# A nanobody against a sigma factor domain: side chains at a helical site

Nonpolar side chains on a helix offer a binder surface to bury, but charged groups and exposed backbone nearby must keep either water or a suitable partner. This was the problem posed by a site on the RNA polymerase sigma factor 70 region 4 type 2 domain-containing protein from Streptomyces. All structures and binding outcomes described here came from computation, not experiment.

Target sequence: MRNESRYIQYARARSLAPGAARGVVDSVLRALVDDWPRIIMSDRPASEAWRILTRRVAAARNSPPFRDDRGTDAVHRALEGQEADVFLLRYRMSLSLEETADLMGLEVPAVTVALRKGMSDLLDPQ

Starting nanobody: EVQLVESGGGVVQPGGSLRLSCVASRIDYNIQIAAWYRQTPGNQRDWLATIFGDGSTNYADSVKGRFTVSRDNAKNTVYLQMNSLRPEDTALYYCRDVLTGYWGQGTLVTVSS

The predicted pose of the binder on its target:
Amino acid sequence: MRNESRYIQYARARSLAPGAARGVVDSVLRALVDDWPRIIMSDRPASEAWRILTRRVAAARNSPPFRDDRGTDAVHRALEGQEADVFLLRYRMSLSLEETADLMGLEVPAVTVALRKGMSDLLDPQ
Amino acid sequence: EVQLVESGGGVVQPGGSLRLSCVASRIDYNIQIAAWYRQTPGNQRDWLATIFGDGSTNYADSVKGRFTVSRDNAKNTVYLQMNSLRPEDTALYYCRDVLTGYWGQGTLVTVSS
């Protein structure tokens, strides 16, 4: 699957240890295979896949005893999840606007809006 | 753990110049989006300027034209060049890595006649 390496990079950027990141992504890919007929018939299959990934990564970050809080991700503290993900993909992973949109199942204008809205909040010294 | 270290603060006369530096404590740590702030007693930190990995920049109106942010990616260092300094620029100056939220400890700039 073309997106596997980017899913692993995302999980690593969300502070999961290498083994945890690989395990979470393997579980996501298994879920996509198991639910493939429903996913491919949905309005936005990429958005469905992204939702599954982000939910499982979030769950893994909060699971004792495997939680790794080192390298705390300020974008997810300061921004709502989808906006934070756009910043992570765009700036931590160096994806283009188009690559970010494709991976998340968004349109490019939505990615641009998220960047504009989120930058003011990220720069807040709080 | 990574720490940002500001340097270059000091005492200057009005109209003078200073160059501040910000470097990460680890050579293998890259500052993706850097920002400079300043703080006076009893106030929150004020944003001054941002620089992105590609070198693009944004400035607060209060410093536009007088301050320049730049970076040297080979040295993992971010700079703030401050020109035409005024007494109102007296403050603690902080560097921040915007994506991780790490702050430096601050460097004091005093502009006095």

Residues are numbered sequentially along each chain, without an antibody numbering scheme. The target presented Val75, Phe87, Leu88, Tyr91, Arg92, Met119, Leu122 and Leu123 on helices, and Thr72, Asp124 and Pro125 on loops. The nanobody met this surface with all three CDR loops and part of its framework. Each variant was made from the parent, the best design up to that point, and compared with it.

## 1. F52W

F52W, in CDR2, was predicted to be strongly deleterious. The nanobody's Phe52 had rested against the target's Tyr91 and Met119. With tryptophan, the complex could not be modelled reliably, so no new contacts could be read. The larger ring may have been hard to accommodate, and the starting design remained the parent.

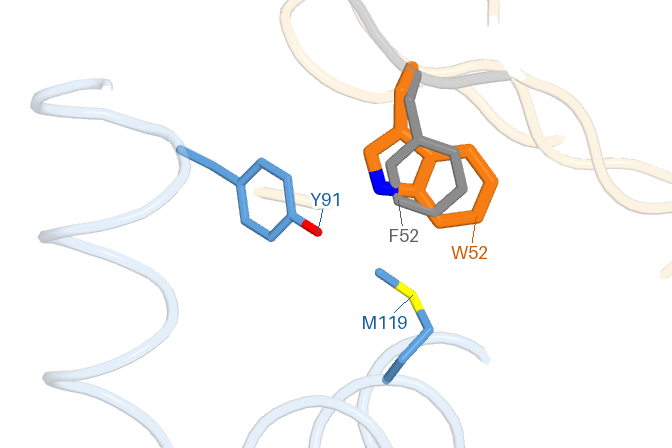
F52W beside target Tyr91 and Met119, with the old side chain in gray, the new one in orange and target residues in blue. The close-ups each come from a single predicted structure, whose polar contacts are dashed; the description keeps to bonds found in a majority of the models.

## 2. L99M

With L99M in CDR3, the nanobody was predicted to bind more tightly. Leu99 had touched the target's Tyr91 and made a backbone hydrogen bond to Ala74. Met99 gave up that bond but reached target Val75, Phe87 and Leu88 as well as Tyr91, while the nanobody's Val98 lost touch with Leu123. A slender, flexible side chain probably fitted farther into this hydrophobic cluster than branched leucine could. This variant became the parent.

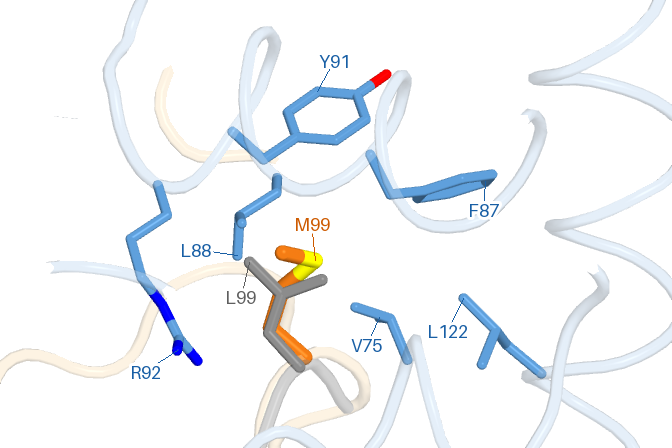
L99M among target Val75, Phe87, Leu88, Tyr91, Arg92 and Leu122.

## 3. F52W and G101Y

Combining F52W with G101Y in CDR3 was predicted to be harmful. This time Trp52 could be placed, and it met the same target residues as phenylalanine, Tyr91 and Met119. Gly101 had only grazed the target's Ala74, whereas Tyr101 lay against Ala74 and Arg77. The nanobody's Gln44 also reached target Gln126. These added contacts do not explain the decline. Tryptophan was a suspect after its earlier result, but G101Y was not tested alone, and neither mutation was kept.

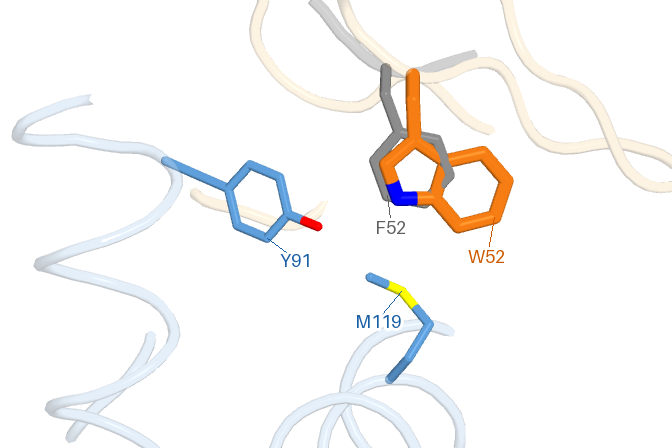
F52W with target Tyr91 and Met119.

## 4. F52E

The F52E mutation was predicted to be neutral. Glu52 stayed against the target's Tyr91 and formed a hydrogen bond to it, but lost phenylalanine's contact with Met119. The nanobody's Thr100 also left target Thr72. The new polar interaction may have offset the lost packing, which suggested that an aromatic ring was not essential here. The parent kept Phe52.

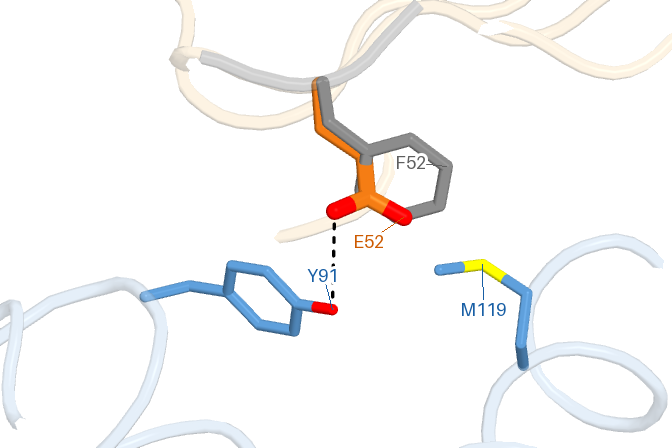
F52E near target Tyr91 and Met119.

## 5. Y102A

Trimming a CDR3 ring with Y102A was predicted to be harmless. Tyr102 had leaned on the target's loop residue Thr72, and alanine made no lasting contact. Elsewhere, the nanobody's Ile33 gained target Phe87 and Val98 regained Leu123, while Arg45 lost Pro125. The tyrosine apparently contributed little, but removing it brought no advantage, so the parent stood.

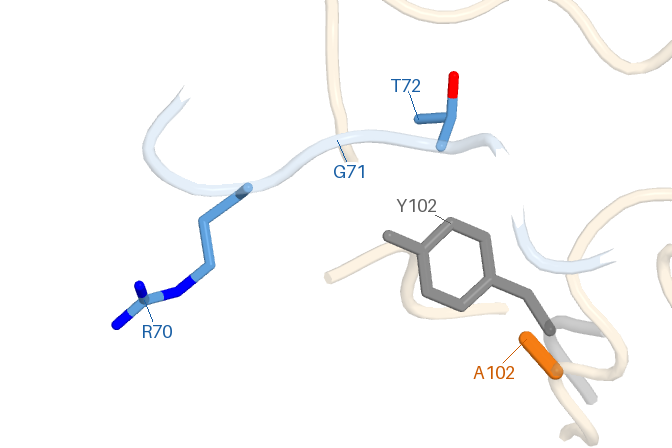
Y102A next to target Arg70, Gly71 and Thr72.

## 6. Y102L

Y102L was likewise predicted to be neutral and was not adopted. Leucine did not maintain tyrosine's contact with target Thr72. The nanobody's Thr100 also lost Thr72, while Val98 regained Leu123. Together, the substitutions at 102 suggested a peripheral position where side-chain size mattered little.

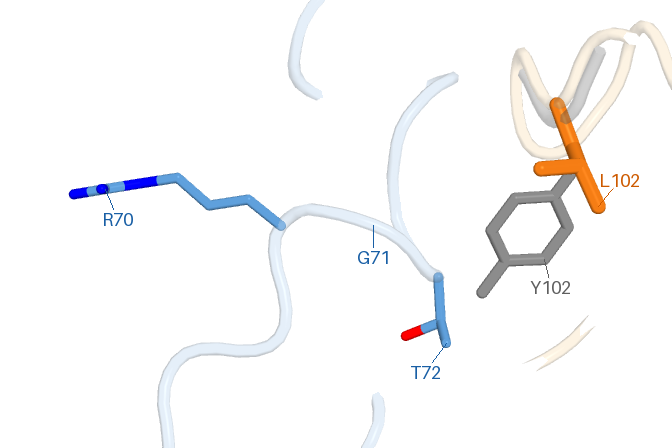
Y102L alongside target Arg70, Gly71 and Thr72.

## 7. T100D

Introducing a negative charge into CDR3 with T100D was predicted to be beneficial. Thr100 had simply touched the target's Thr72, whereas Asp100 formed a salt bridge with Arg92. The nanobody's Val98 also recovered its contact with Leu123. That recovery had occurred in neutral variants too, so pairing a carboxylate with the arginine beside the hydrophobic cluster was the likelier source of the gain. The new parent carried Met99 and Asp100.

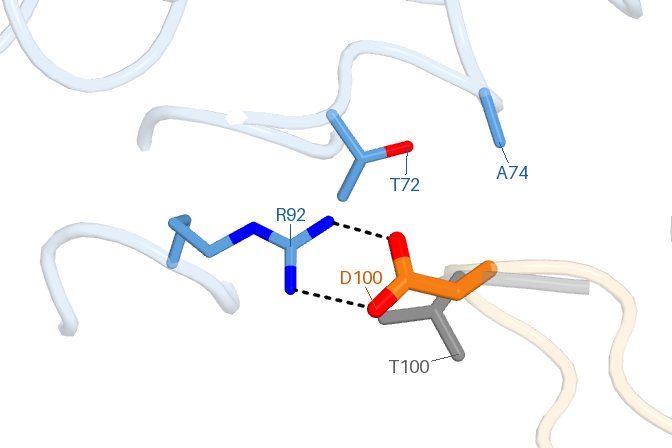
T100D with target Thr72, Ala74 and Arg92.

## 8. Q32L

In CDR1, Q32L was predicted to be harmless. Gln32 had both hydrogen-bonded to the target's Arg92 and packed against it; leucine kept only the packing. Arginine has a nonpolar stem as well as a charged tip, and with the nanobody's Asp100 available to the tip, the hydrogen bond may have been dispensable. The parent was unchanged.

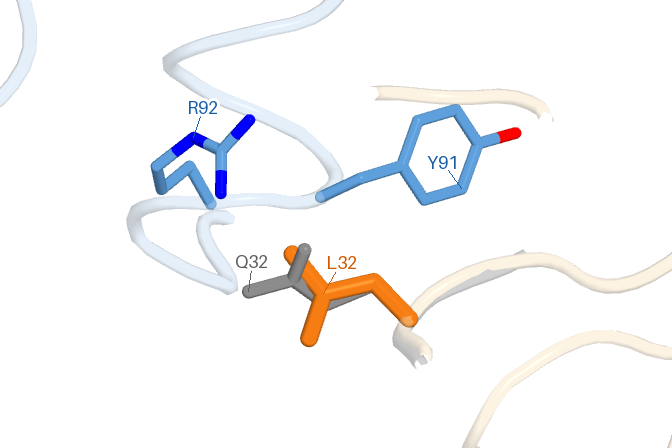
Q32L beside target Tyr91 and Arg92.

## 9. I33P and V98L

The variant carrying I33P in CDR1 and V98L in CDR3 was predicted to bind far more weakly. Ile33 had covered the target's Tyr91 and Met119, but proline reached only Tyr91. Leu98 kept valine's contact with target Leu123 and exchanged Leu122 for Met119. Proline might have distorted CDR1, or leucine's different branching might have spoiled the fit. The effects could not be separated, and both mutations were dropped.

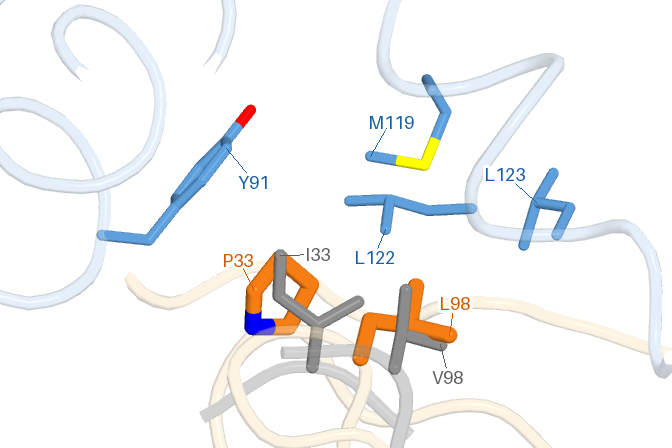
I33P and V98L with target Tyr91, Met119, Leu122 and Leu123.

## 10. A35L

A35L, in CDR1, was predicted to be very harmful. Ala35 had made only marginal contact with the target's Leu123, and the leucine variant gave no trustworthy model of the complex. A light contact need not mean spare room: leucine may have crowded either the target or neighboring nanobody side chains. Alanine stayed.

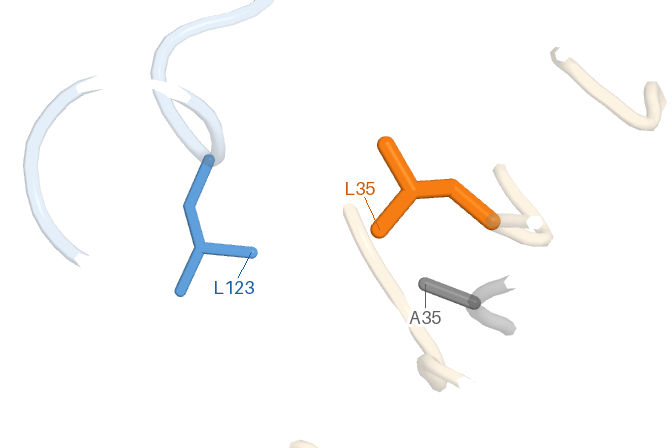
A35L near target Leu123.

## 11. F52P and R96Q

Pairing F52P with R96Q in CDR3 was predicted to be strongly deleterious. Pro52 retained the target's Tyr91 but lost Met119. Arg96 had hydrogen-bonded to the backbone of target Leu122, Leu123 and Asp124, while glutamine found no stable partner.

The rest of the interface shifted too. The nanobody's Ile33 gained Phe87, Thr50 gained Met119 and Asp54 formed a salt bridge with Arg90, but Arg45 lost Pro125 and Val98 lost Leu123. Losing the backbone bonds was a plausible cause, though proline could also have disturbed CDR2. Neither mutation was carried forward.

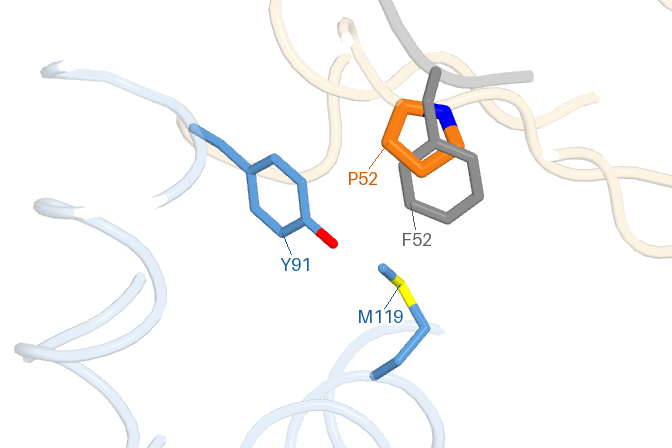
F52P beside target Tyr91 and Met119.

## 12. M99W

With M99W, the nanobody was predicted to bind much more weakly. In this parent, Met99 touched target Val75, Phe87, Tyr91 and Arg92. Tryptophan exchanged Tyr91 for Leu88 and kept the others, but the nanobody's Ile33 lost both Tyr91 and Met119, and the Asp100 salt bridge to Arg92 disappeared. The rigid, bulky ring seemed to occupy the cluster at its neighbors' expense, so methionine was retained.

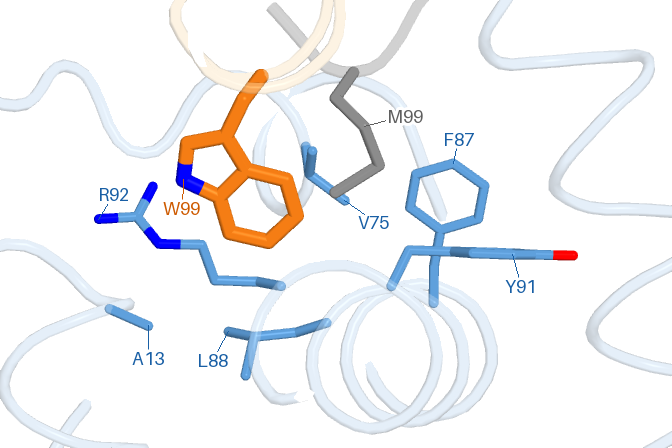
M99W among target Val75, Phe87, Leu88, Tyr91 and Arg92.

## 13. R96Y

On its own, R96Y was predicted to be deleterious. Tyrosine only brushed the target's Leu122 and Pro125, replacing none of arginine's backbone hydrogen bonds. The nanobody's Ile33 gained Phe87, and Arg45 lost Pro125. Carbonyls exposed where a helix ends are good partners for a positively charged guanidinium group, which probably explained the preference for arginine. Arg96 remained.

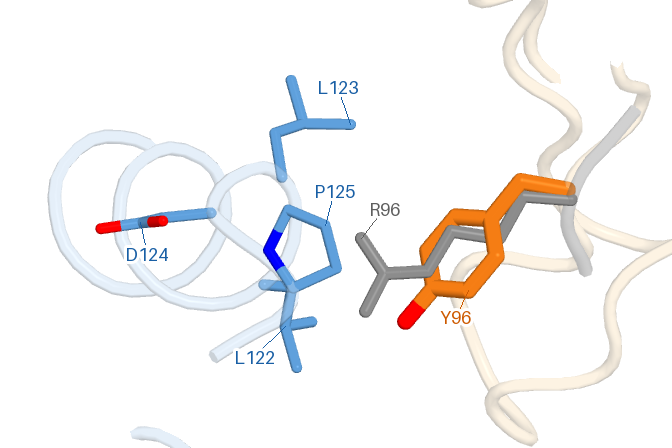
R96Y facing target Leu122, Leu123, Asp124 and Pro125.

## 14. V98D

The V98D mutation was predicted to be severely harmful and was discarded. Val98 had sat against the target's Leu122 and Leu123, and no dependable binding arrangement emerged with aspartate. Placing a carboxylate against these leucines would presumably strip it of water without supplying a polar partner.

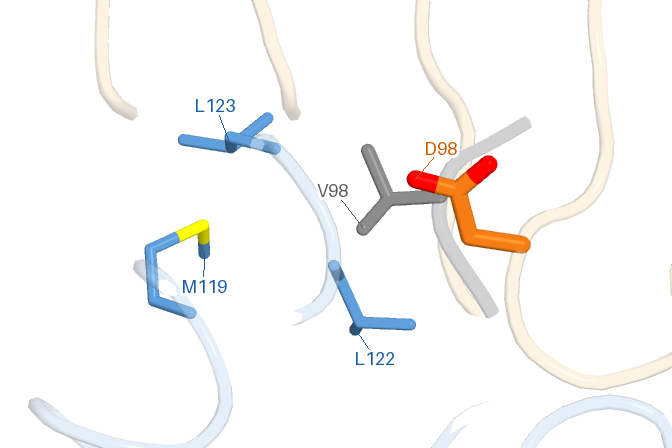
V98D near target Met119, Leu122 and Leu123.

## 15. V98M

V98M was predicted to be highly deleterious, and Val98 again stayed. Where valine had contacted target Leu122 and Leu123, methionine left the placement of the nanobody uncertain. Hydrophobicity alone was apparently insufficient. Aspartate, methionine and leucine all lack valine's branch at the beta carbon, hinting that shape or backbone preference mattered.

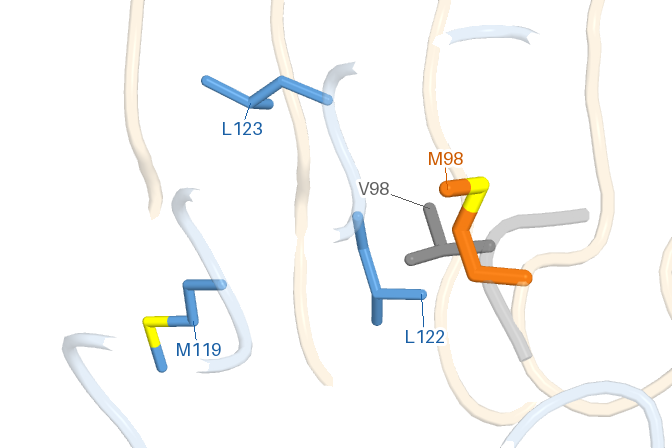
V98M with target Met119, Leu122 and Leu123.

## 16. Q32L and V98I

Together, Q32L and V98I were predicted to be beneficial. Leu32 again packed against the target's Arg92 without glutamine's hydrogen bond, and Ile98 kept valine's partners, Leu122 and Leu123. Because Q32L alone had been neutral in the same parent, V98I was the likely contributor, although the mutations may have cooperated. Isoleucine preserves beta branching and adds a carbon, perhaps filling the same space more snugly. Both mutations were kept.

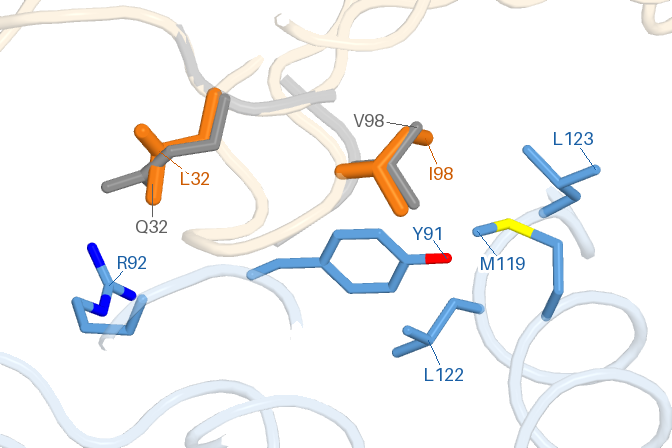
Q32L and V98I with target Tyr91, Arg92, Met119, Leu122 and Leu123.

## What this target wants from a binder

The best design overall carried Q32L, V98I, L99M and T100D. Its interface was modelled with confidence, and it was predicted to bind far more tightly than the starting nanobody.

Final nanobody: EVQLVESGGGVVQPGGSLRLSCVASRIDYNILIAAWYRQTPGNQRDWLATIFGDGSTNYADSVKGRFTVSRDNAKNTVYLQMNSLRPEDTALYYCRDIMDGYWGQGTLVTVSS

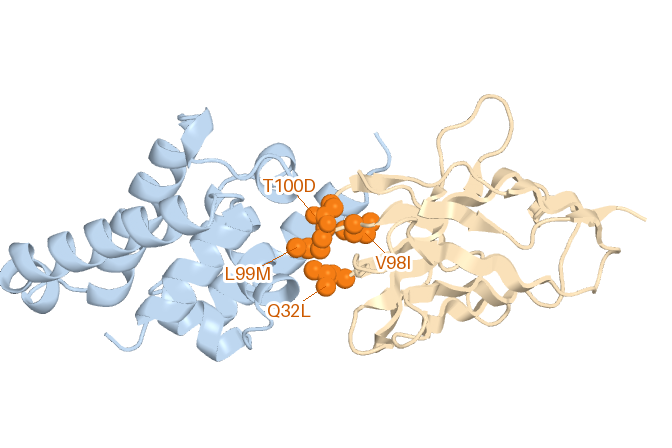
The whole final complex, with the target in pale blue, the nanobody in pale orange and the side chains that differ from the start as orange spheres.

The predictions favored an interface centered on CDR3. They preferred arginine at 96 for the target backbone from Leu122 to Asp124, and a beta-branched hydrophobic residue at 98 against Leu122 and Leu123. Flexible methionine at 99 suited Val75, Phe87 and Tyr91, while aspartate at 100 paired with Arg92.

Around this center, the nanobody's Ile33 and Phe52 covered target Tyr91 and Met119. Framework residues Tyr37, Arg45, Trp47 and Trp103 engaged the region of Leu123 and Pro125, though they were never mutated. Position 52 tolerated glutamate, 32 accepted glutamine or leucine, and 102 accepted alanine or leucine.

The predictions argued against extra bulk at 35, tryptophan at 52 or 99, aspartate or methionine at 98, and replacing Arg96. Proline at 33 or 52 and leucine at 98 were also suspect, but appeared only in double mutants. Overall, the predictions favored closely fitting hydrophobic side chains, with charges placed where the target offered them a partner.